# Nanobody mutations at a winged helix-turn-helix surface

A helical phenylalanine, next to a glycine, is the bulkiest hydrophobic residue of this site on a winged helix-turn-helix transcriptional regulator from Hymenobacter terrenus. All structures and changes in binding described here were computed, and none was measured.

Target sequence: MQNNCPGITATLDLIKGKWKPLLMFYLSSGSRRFGELHRLLPNATQHMVATQLRELEHDGLVERRVYAEVPPRVEYSLTPRGESVRGLLEHIYHWSEQQNLPA

Starting nanobody: QVQLVESGGGLVQPGRSLRLSCAASGYDLEYYAMAWYRQAPGKQRELVASIVDEDNIAYADSVKGRFTISRDNGKNTVYLQMNSLKPEDTAVYYCNVDGEDYWGQGTQVTVSS

Computed backbone of the complex, before any changes:
Amino acid sequence: MQNNCPGITATLDLIKGKWKPLLMFYLSSGSRRFGELHRLLPNATQHMVATQLRELEHDGLVERRVYAEVPPRVEYSLTPRGESVRGLLEHIYHWSEQQNLPA
Amino acid sequence: QVQLVESGGGLVQPGRSLRLSCAASGYDLEYYAMAWYRQAPGKQRELVASIVDEDNIAYADSVKGRFTISRDNGKNTVYLQMNSLKPEDTAVYYCNVDGEDYWGQGTQVTVSS
């Protein structure tokens, strides 16, 4: 293999992280607040959830939006790029179920 | 268990200052929008100040220029610095975490000559 599969390596790097696949799956149904996402991931610390959301935002997969309301609201949602990567994750999930990999 | 504890209230004369604190356990306040509310007897609870991050801070018109909301993530605490206090600021002050329906006992602020 040539030393030029940077696209595959970069793609895998986008989804590396114990909680990133689940965060993207939970955001597929619409925007969510931080506390809501953390409650959906009770085995994750708030720091881990925040760190991985920040990485997803930096990589352009998640958008953090501040709504100027009373009271103010902060929500996370998938970008169009994030939706396409979530689709890749669905294929990986389906494949893993067929392999009987441990949960 | 989630817990928000407000403190720093008291009886002060008009024109004086107070600093309120909101300490949290069970929430890592850095990751949430935080707000201070107040409720005077017979009135509805009203927003006083909110902080999402350093670039997203809002104040009620009645307190703008006199009150400052801030946070210390190292102490997991949100503050409300109240300067130039007026009798109209008399209320019980509560902190609140955005997206959560939890209210502590609050801290009483009384401004009276």

Numbering is sequential along each chain, with no antibody scheme, and residues belong to the nanobody unless labelled as the target's. Each variant was built on and compared with the reference, the best design up to that point.

## 1. G99E

G99E in CDR3 scored below the starting reference. Glycine had grazed target R33, and glutamate packed against it without forming a salt bridge. The added contact may not have repaid the loss of glycine's backbone freedom.

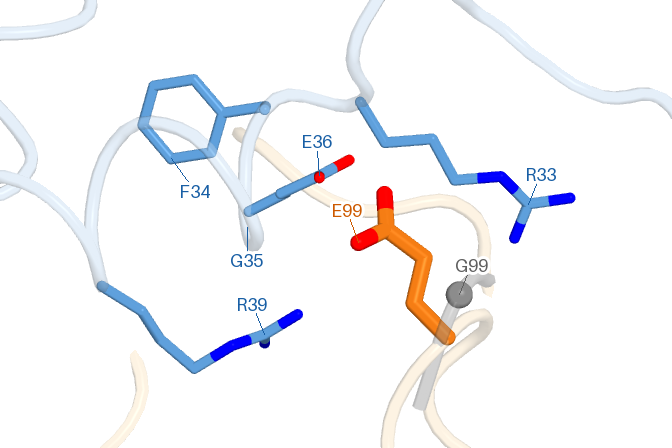
G99E beside target R33, E36 and R39, with the old side chain gray, the new one orange and target residues blue. The close-ups each come from a single predicted structure, whose polar contacts are dashed; some don't hold up in repeat predictions, and the text doesn't count them.

## 2. D28F/Y31V/Y32F

The CDR1 variant D28F/Y31V/Y32F scored below the reference and could not be placed reliably. D28 had contacted target Q46, and Y32 had rested on target F34 and G35. Y31 had covered target F34, Q46, H47 and A50, hydrogen-bonding to the histidine. Removing polar groups and a ring plausibly weakened this patch, though no mutation was isolated.

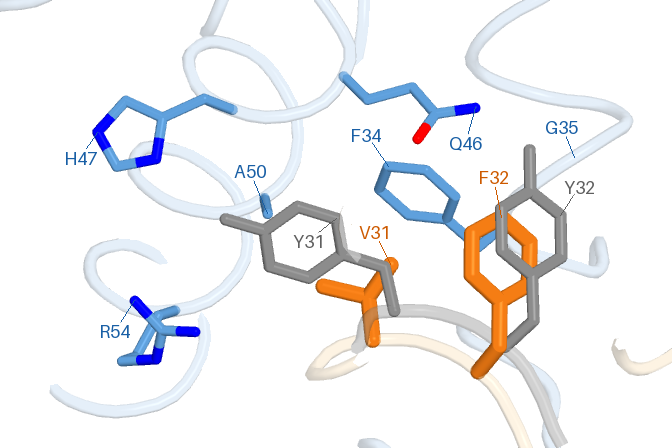
Y31V and Y32F near target F34, G35, Q46 and H47.

## 3. D28E

D28E scored above the reference and was carried forward. Both acidic residues packed against target Q46 and made a backbone hydrogen bond with it, so the contacts did not explain the gain.

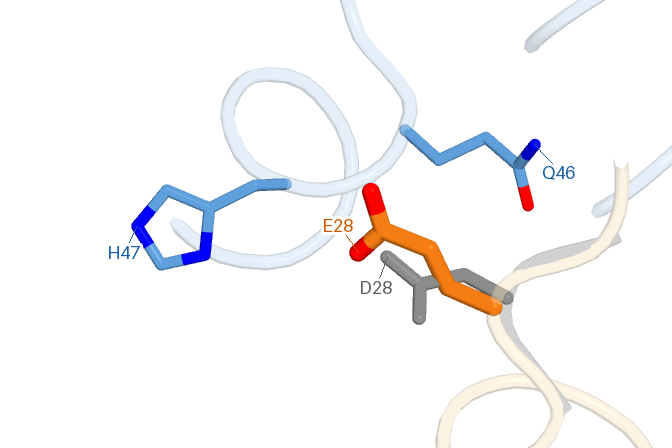
D28E beside target Q46 and H47.

## 4. Y31R/Y32L/V52I

Y31R/Y32L/V52I scored about level with the reference and was not kept. R31 left the tyrosine's patch for a salt bridge with target E57, close to the like charges of target R54 and R64. L32 retained only target F34, while I52 added target R73. Elsewhere, D53 lost its salt bridge to target R64. Gains and losses may have cancelled.

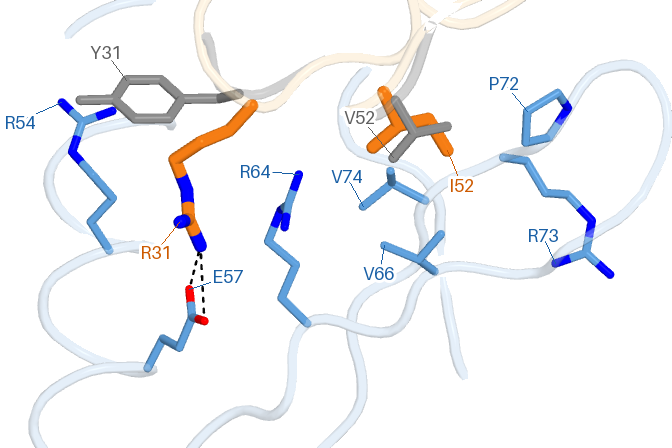
Y31R and V52I near target E57, R64 and V74, with the old binder superposed on the new pose.

## 5. M34V

M34V in CDR1 scored above the reference and replaced it. Neither side chain made steady contact with the target, so any benefit was presumably indirect, perhaps through the way the loop was supported.

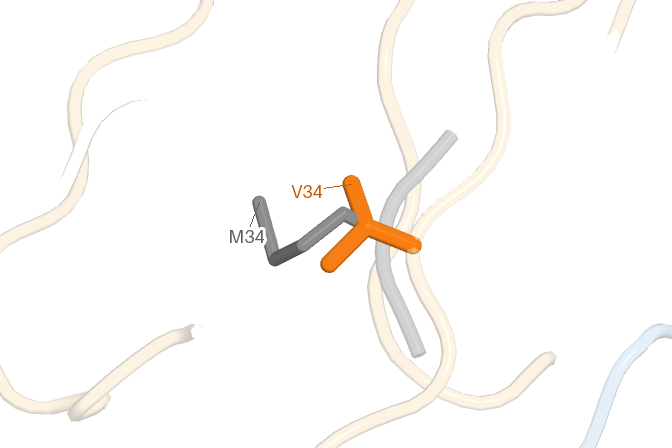
M34V, with no target residue near enough to draw.

## 6. Y32R/V52Y/D98S

Y32R/V52Y/D98S scored far below the reference, leaving the binding mode uncertain. Y32 had hydrogen-bonded to target Q46, and V52 had packed against target V66 and V74. D98, initially salt-bridged to target R33, had by now formed backbone-mediated hydrogen bonds with target R33 and V74. Extra positive charge near an arginine-rich surface and crowding at position 52 were both possible causes.

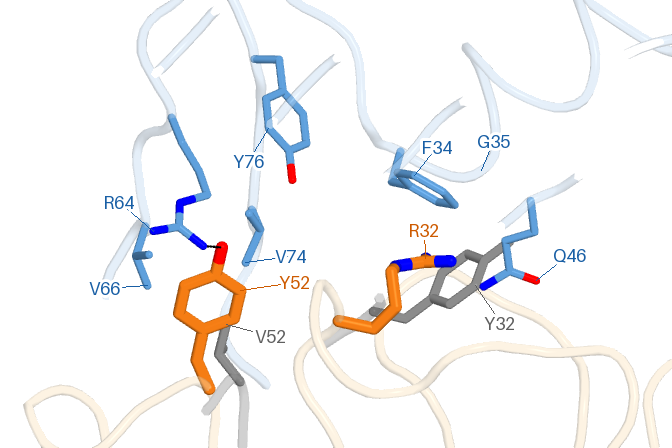
V52Y and Y32R near target F34, Q46, V66 and V74.

## 7. V52I/N56I/D98Y

V52I/N56I/D98Y scored far below the reference and gave no dependable complex. V52 and N56 in CDR2 had both touched target V66. Since I52 had appeared in a neutral variant, suspicion fell more on I56 or on replacing the small, hydrogen-bonding D98 with a bulky ring.

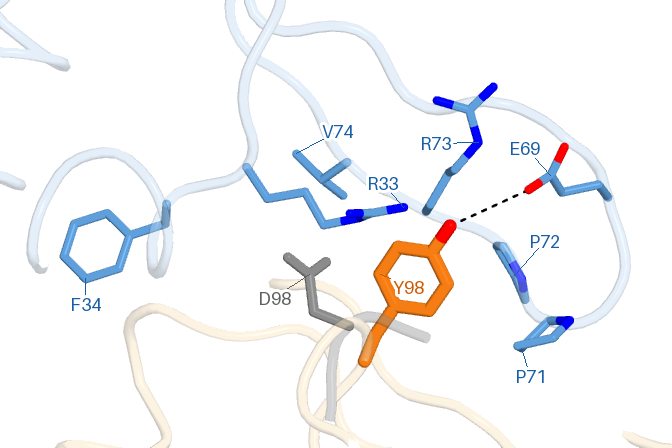
D98Y near target R33, R73 and V74.

## 8. A58K

With A58K in CDR2, the design scored below the reference. Lysine, like alanine, only brushed target A68 and found no acidic partner. Y32 gained packing against target Q46, and the contacts offered no clear reason for the decline.

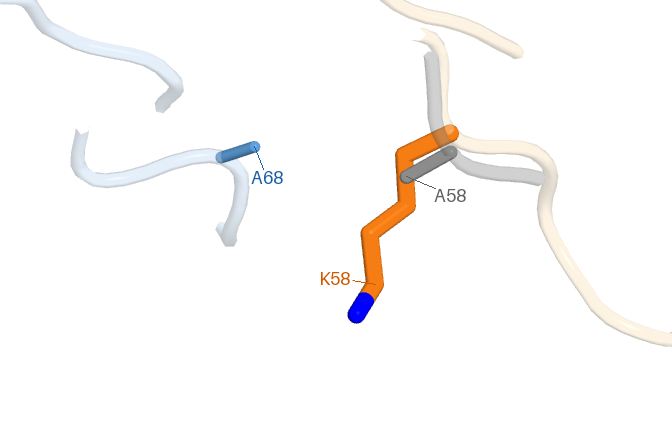
A58K beside target A68.

## 9. G99K

G99K scored below the reference. Where glycine had lightly touched target R33, P71 and P72, lysine packed against target P71 and formed a salt bridge with target E69, but V52 lost target V66. Both charges had now fared worse here, suggesting that glycine's size or flexibility mattered more than an added ion pair.

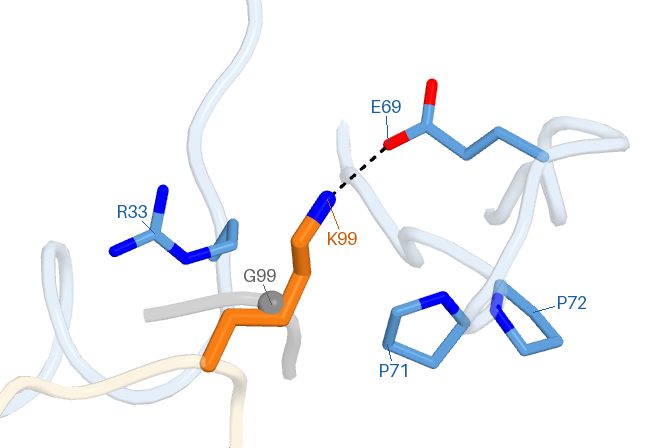
G99K among target R33, E69, P71 and P72.

## 10. E28D

The reversion E28D scored on a par with the reference, and E28 stayed. Packing and the backbone hydrogen bond to target Q46 persisted, while framework L47 gained contact with target E69. Glutamate's earlier advantage therefore seemed to depend on the surrounding sequence.

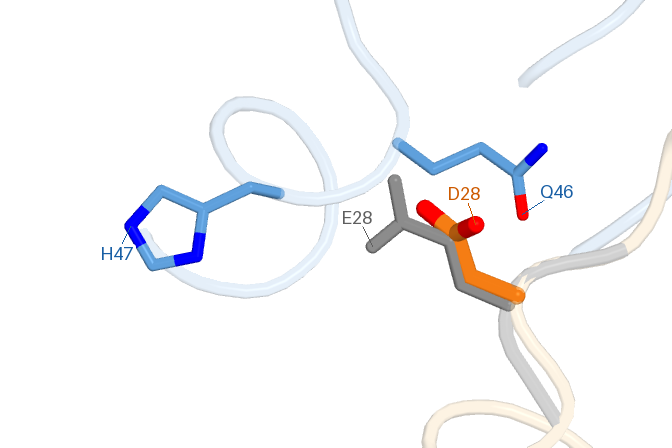
E28D beside target Q46 and H47.

## 11. Y32K/D98E/G99A

Y32K/D98E/G99A scored far below the reference, with no trustworthy placement. It removed the ring lying on target F34 and G35, lengthened the acid bonded to the backbone of target V74, and replaced a flexible glycine. Any of these could have contributed.

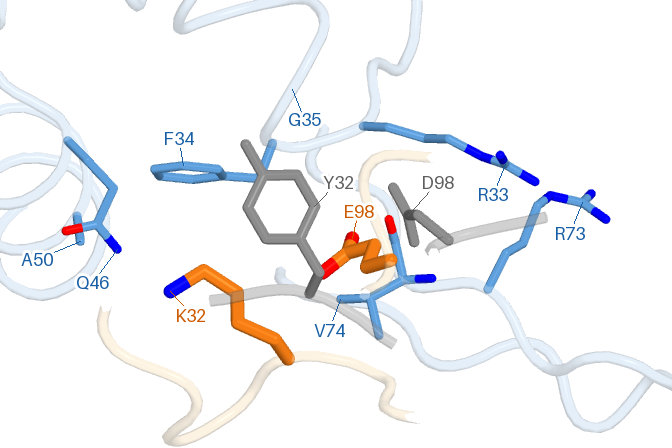
D98E and Y32K near target R33, F34, G35 and V74.

## 12. Y27S

Y27S in CDR1 scored below the reference. Serine hydrogen-bonded to target Q46, which tyrosine had scarcely reached, but G26 lost its backbone hydrogen bond to that glutamine and E28 lost its packing there. The tyrosine may have served mainly to position its neighbours.

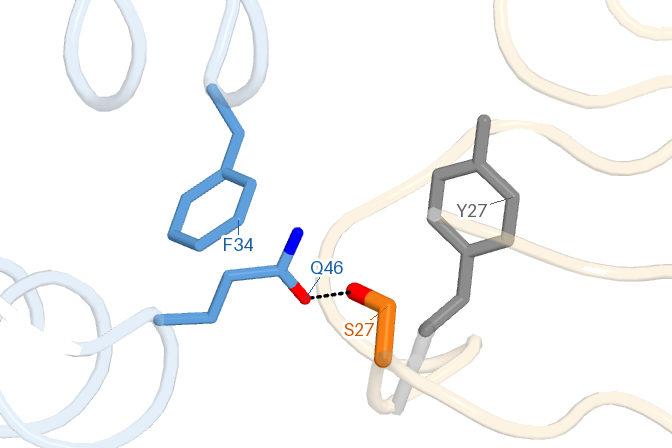
Y27S near target F34 and Q46, with the old binder superposed on the new pose.

## 13. A33V/N56L/A58K

A33V/N56L/A58K scored above the reference, and all three mutations were retained. In CDR1, A33 had contacted target P72 and R73, whereas V33 met target P72 and V74, a nonpolar pair suited to a branched aliphatic side chain. L56 kept asparagine's contact with target V66, and K58 merely skimmed target P72. S50 lost packing with target P72, as did V52 with target V66. Because A58K alone had been unfavorable, the gain more likely came from position 33 or 56.

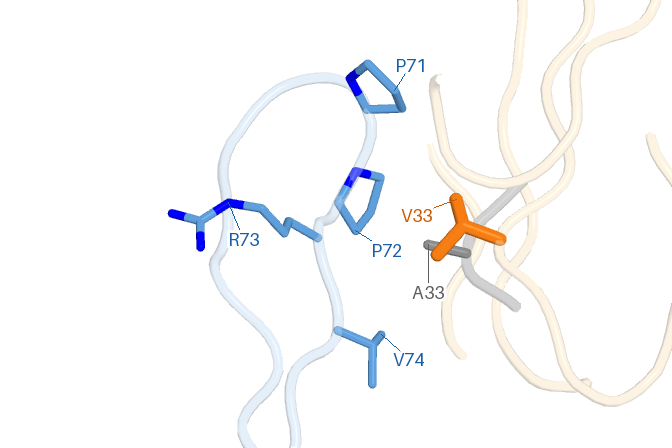
A33V against target P71, P72, R73 and V74.

## 14. D55G

D55G in CDR2 scored about the same as the reference and was not adopted. Neither residue engaged the target steadily, consistent with a position outside the interface.

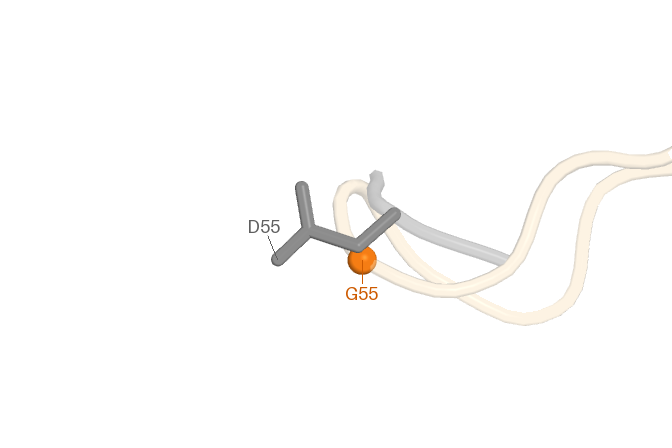
D55G, with no target residue near enough to draw.

## 15. V33F

V33F scored far below the reference. Phenylalanine still touched target P72 and V74, but Y32 lost target G35, and L47 shifted from target V70 and P71 to target P72. The ring was probably too large, displacing its neighbours at a cost that new CDR3 hydrogen bonds did not offset.

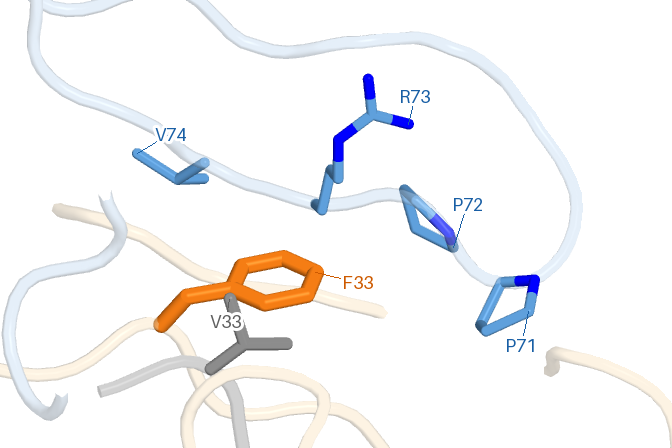
V33F against target P71, P72, R73 and V74.

## 16. S50R/V52L/E100A

S50R/V52L/E100A scored far below the reference and yielded no reliable arrangement. S50 had sat at the edge of target P71 and P72, V52 had packed against target P72 and V74, and E100 had formed a salt bridge with target R39. Crowding near the prolines or loss of that ion pair could have been responsible.

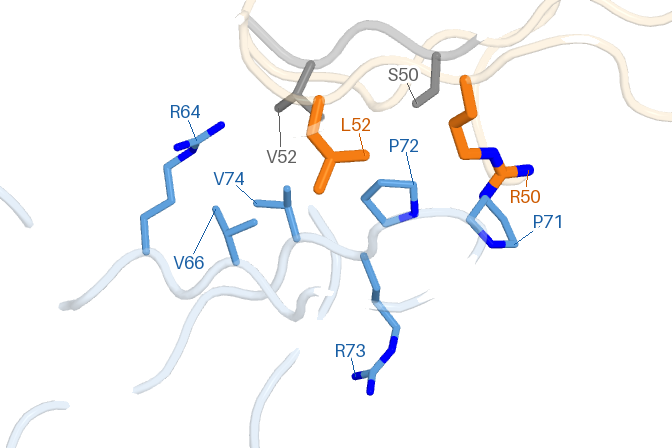
V52L and S50R near target V66, P71, P72 and V74.

## 17. Y27F

Y27F scored below the reference. Either ring made only marginal contact with target Q46, but E28 lost its packing there, as it had with Y27S. Both the ring and its hydroxyl may help to set the loop's shape.

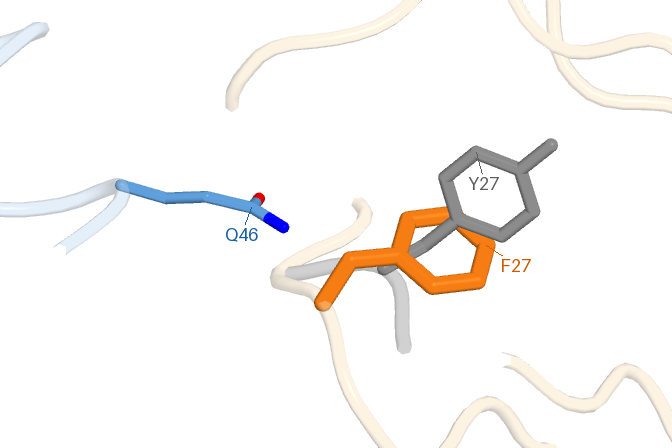
Y27F beside target Q46.

## 18. V33A

The reversion V33A scored far below the reference. Alanine lost target V74 and hardly reached target P72, while L47 lost target P71, although S50 and V52 regained their earlier packing. This isolated valine's contribution in this background and, together with V33F, suggested a narrow size preference.

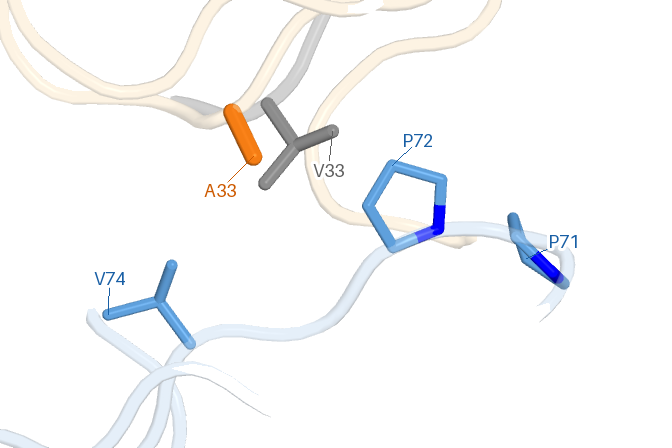
V33A beside target P71, P72 and V74.

## The final design and what the target favors

The best design was variant 13, carrying D28E/A33V/M34V/N56L/A58K. It scored far above the start, and its interface was predicted with moderate confidence.

Final sequence: QVQLVESGGGLVQPGRSLRLSCAASGYELEYYVVAWYRQAPGKQRELVASIVDEDLIKYADSVKGRFTISRDNGKNTVYLQMNSLKPEDTAVYYCNVDGEDYWGQGTQVTVSS

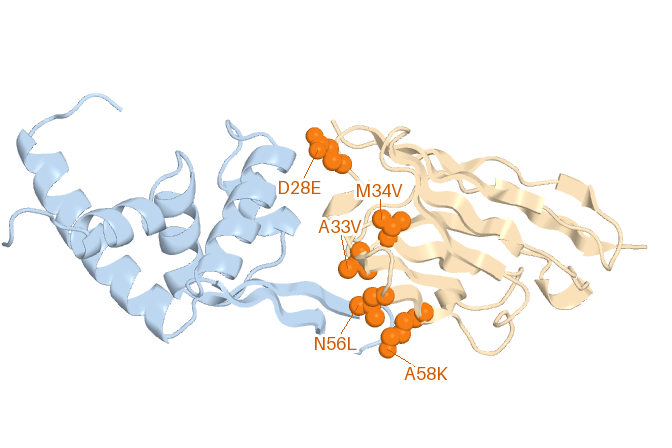
The final complex, with the target pale blue, the binder pale orange and side chains that differ from the start as orange spheres.

The predictions favored moderately sized hydrophobic side chains against the target's strands and proline loop. The clearest case was V33 on target P72 and V74, joined there by V52, with L56 on target V66 and L47 on target V70 and P71. On the helices, Y31 and Y32 covered target F34 and supplied hydrogen bonds, while G26 and either acid at position 28 held target Q46. The acids D53, D98 and E100 paired with target R64, R33 and R39, respectively. Apart from positions 28 and 33, these assignments rested on modelled contacts or combined mutations.

Behind these contacts, the predictions preferred tyrosine at 27, valine at 34 and glycine at 99. They disfavored alanine or phenylalanine at 33, a charge at 99, and the combinations that replaced D98 or E100. A new hydrogen bond or salt bridge did not improve predicted binding when it came with the loss of established contacts.